Mutating a minibinder against an Ancylostoma SCP domain protein

The target is an SCP domain-containing protein from Ancylostoma.

Target sequence: MHNYYRVLLRLSHRKLLASGWAKDPKSKGGYATTAKQMLELNYDWCSGGTSGATKTYDLIKGCPQDNPKATSGYSLNFLRIQNYTVSEQDALEHAIKTWWGQLETTDLGSDTMFNGDPGISSFANMAFDQAEKVACAVKTCTVQGQTLIACQYSPGITNGNKIYEKGDVCSGCNKLTPSRKCSNPRGLCLNP

Starting binder sequence: YKKETMKVVNEQEDEGFYIDLSFMSEDDDGNAVITVVFESEDGLEFKRKVLVFDKDDNLLSVS

The two are predicted to dock like this:
Amino acid sequence: MHNYYRVLLRLSHRKLLASGWAKDPKSKGGYATTAKQMLELNYDWCSGGTSGATKTYDLIKGCPQDNPKATSGYSLNFLRIQNYTVSEQDALEHAIKTWWGQLETTDLGSDTMFNGDPGISSFANMAFDQAEKVACAVKTCTVQGQTLIACQYSPGITNGNKIYEKGDVCSGCNKLTPSRKCSNPRGLCLNP
Amino acid sequence: YKKETMKVVNEQEDEGFYIDLSFMSEDDDGNAVITVVFESEDGLEFKRKVLVFDKDDNLLSVS
Repeated sequence: MHNYYRVLLRLSHRKLLASGWAKDPKSKGGYATTAKQMLELNYDWCSGGTSGATKTYDLIKGCPQDNPKATSGYSLNFLRIQNYTVSEQDALEHAIKTWWGQLETTDLGSDTMFNGDPGISSFANMAFDQAEKVACAVKTCTVQGQTLIACQYSPGITNGNKIYEKGDVCSGCNKLTPSRKCSNPRGLCLNP
Repeated sequence: YKKETMKVVNEQEDEGFYIDLSFMSEDDDGNAVITVVFESEDGLEFKRKVLVFDKDDNLLSVS
């Protein structure tokens, strides 16, 4: 029986984490524990000034010298590459790998509690089990010799949240409000 | 952007291609650009769709 999962989607890291296949070298088993209620994440391409896509691009379109701050209610992952000749797609792929890669060098802790540690904050933003939407943007800043990348997640994680609730995959999905179905293959709680 | 982008996404899913990543950027003329990268179920093929919108959010092209 061939079980080919959507693990090949680069923004499917949440599914890998939830199902127990995210590498975590600081964990005794070498992998992070399973998540019981990881929500499905969807891109936010809404038009207008309220859209996640537009708000995220607006943070970086001016090639700011200072790192931008998250839009209210969002969490922000940001990367400044000192190279303006990289393709936009390659820049985003690199940024995602870099942000998720914090898991390889920082311990999640036994309860996955998030308290704003910059050594795990980018991973936490991506892995927050309550996050529902993502929007990313890339700006090539030729004058500054840089490429800027931003992704925002909504709702954003805050200090005092757990990054995700540990437990058997999808065991919490039908206990959410509203109740959710589990993805096939198992990993994510689908939109109601 | 959502309606136009979701139409492209739905068309690609009917062909067996699923979103890998997406981002907003800007072209040299100042138009908004939405790029969506797709991967086939078996992971062996990729497609890239680029939607260009003017400053009034009118779709100019899909390529």

Every structure and binding outcome described here is a computational prediction, and none has been measured.

What happens when D20E and F23Y are made together in the binder's first strand? Predicted affinity stays about level with the parent, meaning the best design so far, which here is the starting one. Binder F23 lies against target E88, Q89, L92, C136 and V138. Tyrosine keeps those contacts and adds a hydrogen bond to E88. At binder position 20, the longer glutamate gives up the aspartate's salt bridge and hydrogen bond with target R10 and rests on target L9 instead. Gain and loss may cancel, or both may be minor. The parent stays.

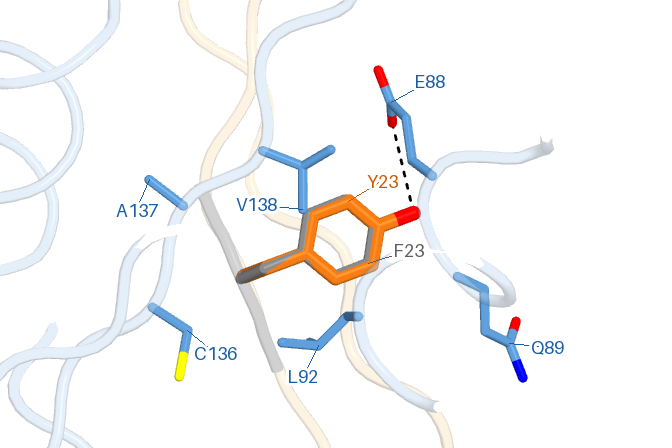
F23Y beside target E88, Q89, L92, C136, A137 and V138, with the old side chain in gray, the new one in orange and target residues in blue. Here and below, any dashes link polar atoms that lie close in one sampled model; the description keeps to bonds found in a majority of the models.

How does D20E fare alongside E26Y, farther down the same strand? Again the modelled interaction hardly changes, and neither mutation is kept. Binder E20 loses the hold on target R10 and remains near the like-charged target E93. Binder Y26 still leans on target Y57 but cannot form the glutamate's salt bridge with target K139. Elsewhere, binder E39 picks up contact with R10 and binder M24 leaves Y57. These salt bridges appear dispensable in this combination.

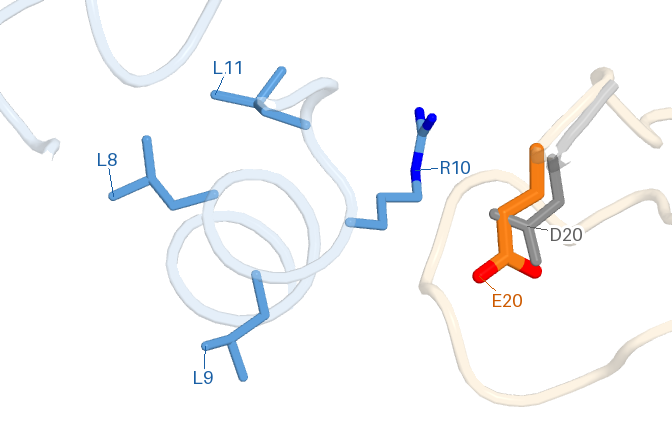
D20E, shown with target L8, L9, R10 and L11.

What about Y18F in the first strand and F46Y in the third, which remove a hydroxyl from one ring and add it to another? The predicted effect is positive, and this candidate becomes the parent. The contacts offer little explanation. Binder Y18 only grazes target L9, and F18 has no consistent partner. At binder position 46, a glancing contact with target R10 gives way to one with target R6. Binder D20 is no longer close to target E93, which may ease some repulsion, but neither mutation can be credited separately.

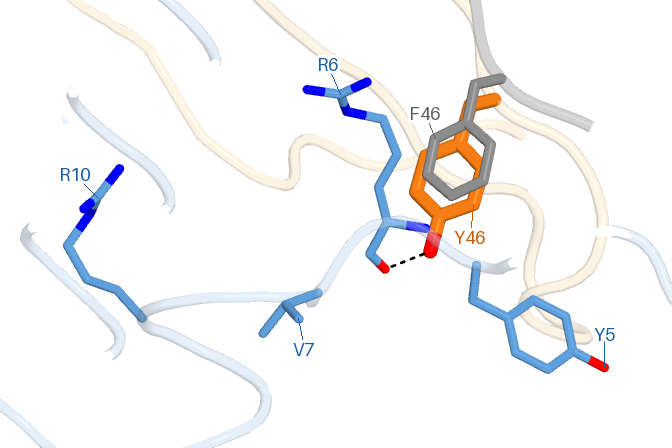
F46Y, shown with target Y5, R6, V7 and R10.

Can the first strand take D20M and L21Q together? Predicted affinity falls sharply, so the parent stands. Binder D20 has only faint contacts in this parent, and M20 makes a backbone hydrogen bond to target Y43. Binder L21 rests on target L92 and E93, whereas the polar Q21 keeps only L92. Hydrogen bonds also disappear between binder S22 and target Y43 and between binder R48 and target Q89. The pair may disturb how the strand sits on the target.

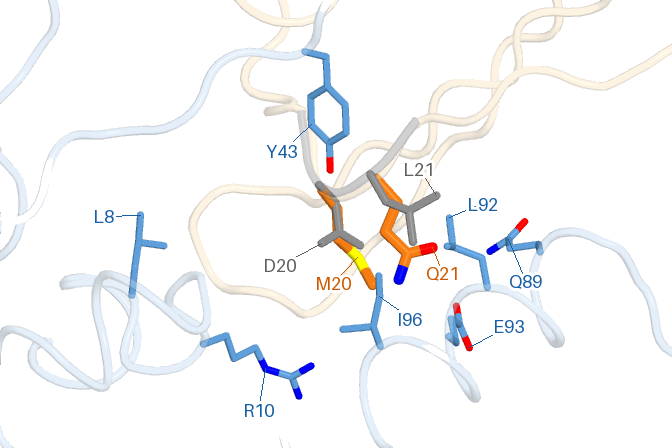
L21Q and D20M, shown with target L8, R10, Y43, Q89, L92, E93 and I96.

Does V37L, a slightly larger side chain on the second strand, make a difference? The predicted effect is essentially neutral, and the mutation is dropped. Leucine sits against target Q89 just as valine does, while the hydrogen bond from binder R48 to Q89 is lost. The extra carbon finds no new partner.

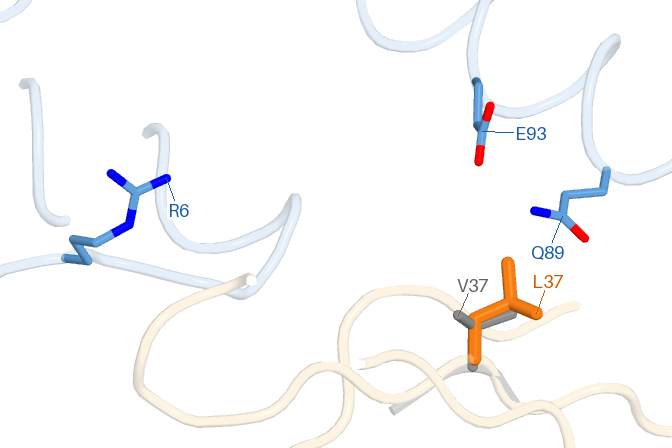
V37L, shown with target R6, Q89 and E93.

What does T5V do in the binder's first helix? The modelled interaction gets weaker, and the threonine stays. Both side chains lie against target W45, so the contacts do not account for the decline. Valine has nearly the shape of threonine with a methyl replacing the hydroxyl, which suggests that the polar group is useful here, perhaps in facing water or supporting the local structure.

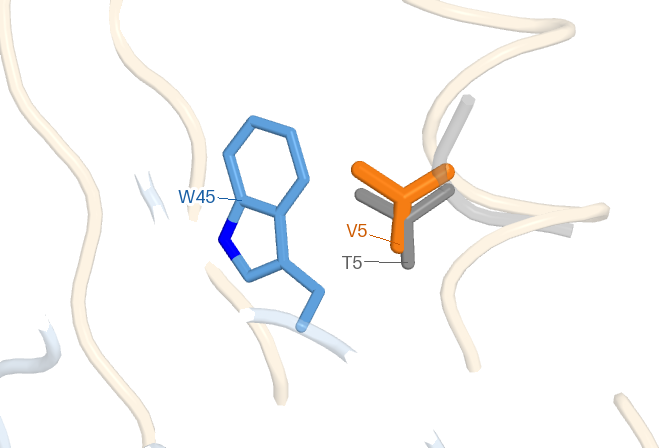
T5V, shown with target W45.

How does F23Y do when paired with the loop mutation L44K? This candidate has lower predicted affinity than the parent and is set aside. Binder Y23 again keeps the phenylalanine's contacts and hydrogen bonds to target E88. Binder position 44 has no lasting contact with the target as either leucine or lysine. Since F23Y appeared earlier in a neutral pair, L44K could be responsible, but the parent has changed too. The added hydrogen bond evidently does not guarantee a gain.

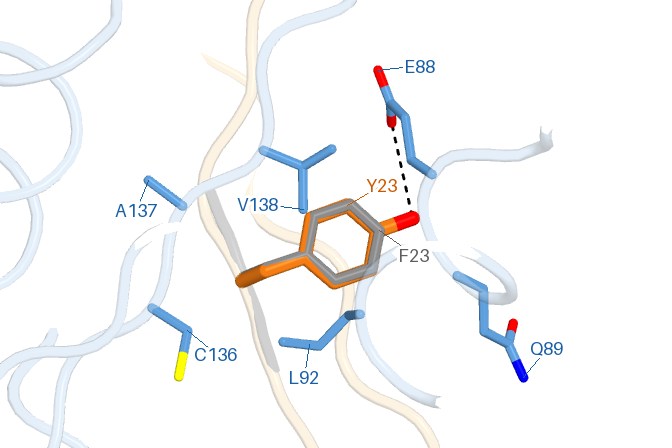
F23Y, shown with target E88, Q89, L92, C136, A137 and V138.

What follows from combining V9I in the first helix with F23M in the first strand? The predicted effect is strongly negative, and both are discarded. In the parent, binder V9 touches target W45, and binder F23 covers the patch around target L92 and V138. The candidate cannot be placed reliably on the target, so there are no new contacts to interpret. Altering both hydrophobic patches at once may be too disruptive, though their shares of the loss are unknown.

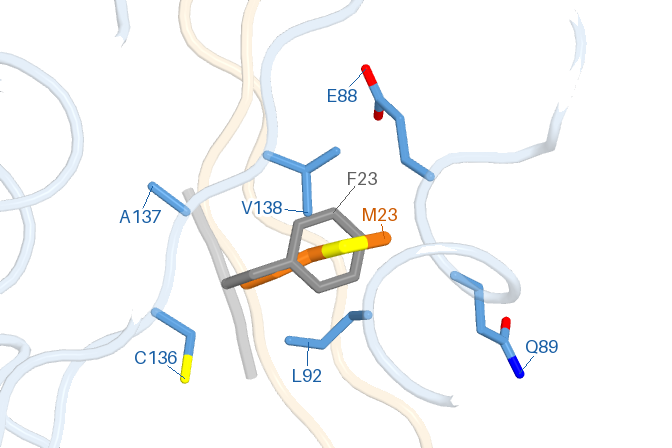
F23M, shown with target E88, Q89, L92, C136, A137 and V138.

Does Y1M, at the very start of the binder, matter? The modelled interaction gets stronger, and this candidate takes over as parent, carrying Y18F and F46Y with it. The tyrosine only brushes target W45, S47 and T54, while methionine settles against S47. A slim, flexible side chain may fit this loop more easily than a rigid ring. The gain comes even though binder K2 loses its backbone hydrogen bond with W45.

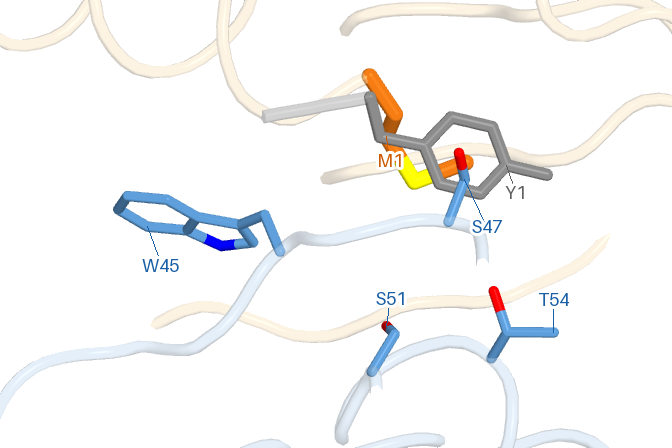
Y1M, shown with target W45, S47, S51 and T54.

What does F23M do on its own? Predicted affinity falls, so phenylalanine is retained. Methionine reaches the same target residues, E88, Q89, L92, C136 and V138, although a hydrogen bond between binder D57 and target S47 is lost elsewhere. A broad, rigid ring probably fills this patch better than a flexible chain does. The drop is smaller than it was with V9I included, hinting that V9I added to that loss, albeit in a different parent.

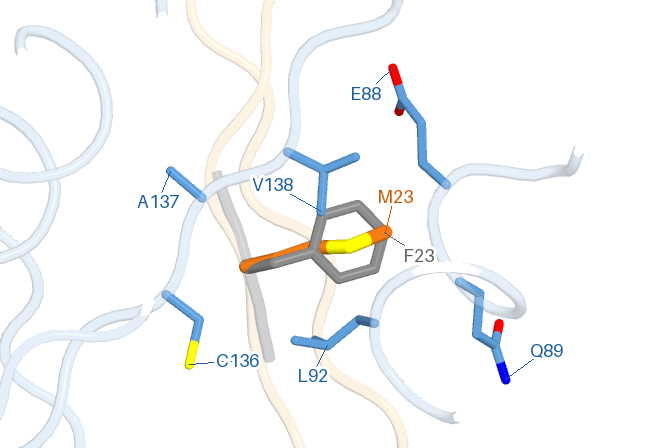
F23M, shown with target E88, Q89, L92, C136, A137 and V138.

And what about F23R at the same position? The modelled interaction becomes far weaker, and the parent is unchanged. Arginine might seem a natural partner for target E88, but the prediction finds no dependable binding arrangement. A likely reason is that it puts a charge against the nonpolar target L92 and V138 while removing the ring that covered them.

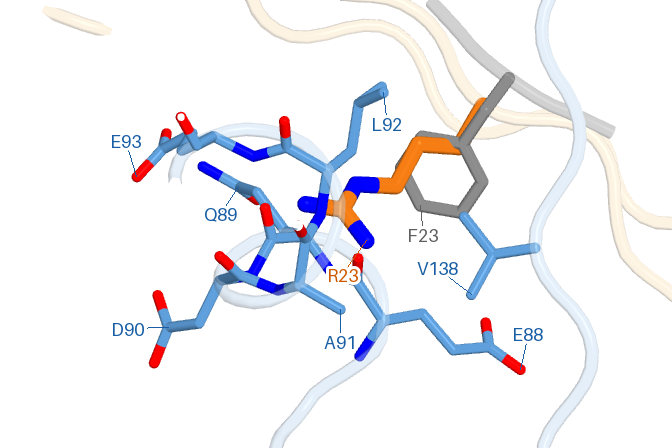
F23R, with the variant laid onto the parent's pose, shown with target E88, Q89, D90, A91, L92, E93 and V138.

How does D20E behave without a partner mutation? Predicted affinity holds roughly steady, and the aspartate remains. In this parent, binder D20 lies against target R10, forms a salt bridge with it and shares a backbone hydrogen bond with target L11. Glutamate preserves only the salt bridge. Meanwhile, binder K2 gains contact with target W45 and moves away from the like-charged target K133. Together with the earlier pairs, this suggests that either acid is acceptable here.

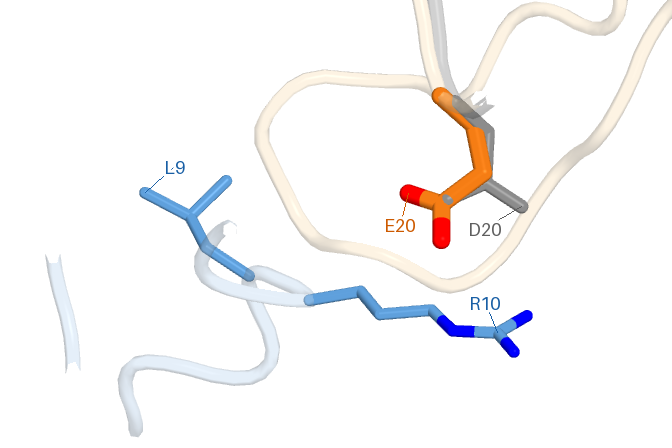
D20E, shown with target L9 and R10.

What comes of E26R in the first strand together with I34M in the second? The predicted effect is negative, and neither is carried forward. Binder R26 still touches target Y57, but a positive charge replaces the acid that paired with target K139. Binder M34 contacts target W45 as isoleucine does, and binder M1 slips off target S47. Losing the same salt bridge was tolerated in the E26Y candidate, so the cost may lie in the charge reversal or in giving up isoleucine, whose branched shape suits strands.

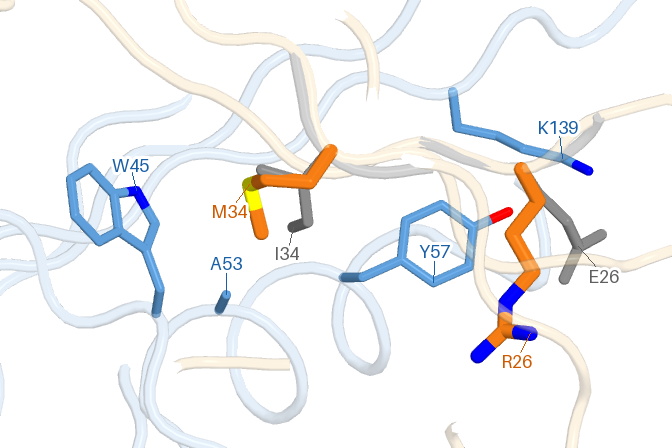
E26R and I34M, shown with target W45, A53, Y57 and K139.

What if G43E places an acid in the loop before the binder's third strand? The modelled interaction is about as strong as before, and the mutation is not adopted. Glycine is only marginally in touch with target N3 and R6, whereas glutamate lies against target R10 and forms a salt bridge with it. Binder D20 already pairs with R10 in the parent, so another acid may add little, or the loop may miss glycine's flexibility.

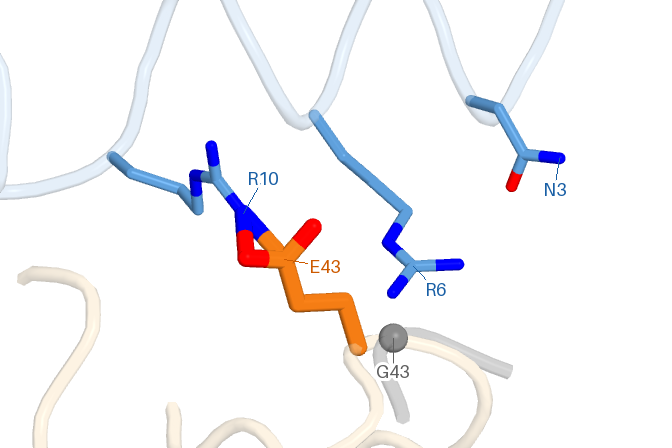
G43E, shown with target N3, R6 and R10.

Does L21I, which moves the side chain's branch closer to the first strand's backbone, change anything? There is no real shift in predicted affinity, so leucine stays. In this parent, binder L21 rests on target E93, and isoleucine also reaches target R10 and L92. However, binder D20 loses its backbone hydrogen bond with target L11, which may offset the wider contact.

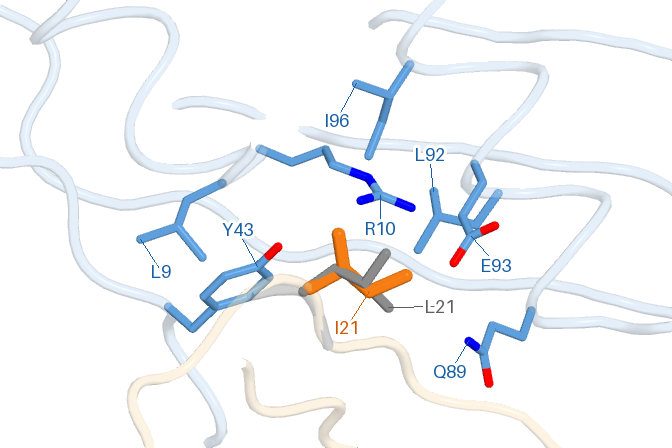
L21I, shown with target L9, R10, Y43, Q89, L92, E93 and I96.

The best design overall carries Y1M, Y18F and F46Y. Its predicted binding is much stronger than that of the starting design, and its interface is modelled with confidence.

Final binder sequence: MKKETMKVVNEQEDEGFFIDLSFMSEDDDGNAVITVVFESEDGLEYKRKVLVFDKDDNLLSVS

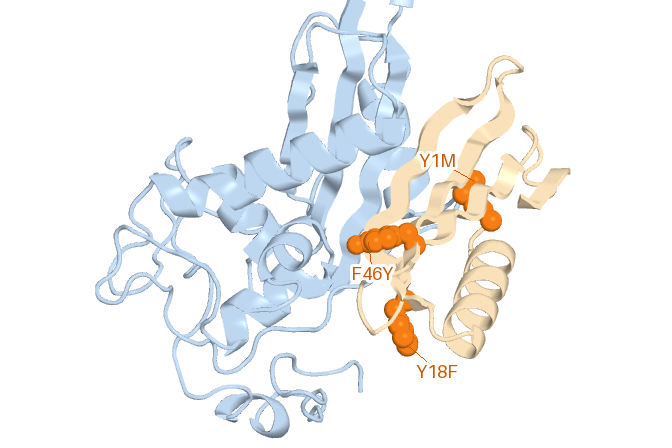
The final complex, with the target in pale blue, the binder in pale orange and the side chains that differ from the start as orange spheres.

For this target, the predictions favor a binder whose first strand carries the interface. Binder M24 makes backbone hydrogen bonds with target C136 and V138, and F23 covers the neighbouring patch around target L92. Small polar side chains suit binder positions 22 and 25, where serines hydrogen bond to target W45 and E88. Target W45 is the other focus, surrounded by binder T5, M6, V9, I19 and I34. At the edges, the models favor methionine at binder position 1, against target S47, and the combination of binder F18 and Y46, the latter hydrogen bonding to target R10 in the final model.

The predictions also favor keeping an aromatic ring at binder position 23, threonine at 5, an acid at 20 and leucine or isoleucine at 21, though the evidence against other chemistry at 20 and 21 comes from a joint mutation. They argue against methionine and especially arginine at 23, valine at 5, and the pairs D20M with L21Q, V9I with F23M, F23Y with L44K, and E26R with I34M. Extra salt bridges and hydrogen bonds bring no dependable predicted gain, so preserving the strand pairing and the fit of the hydrophobic patches appears to matter more.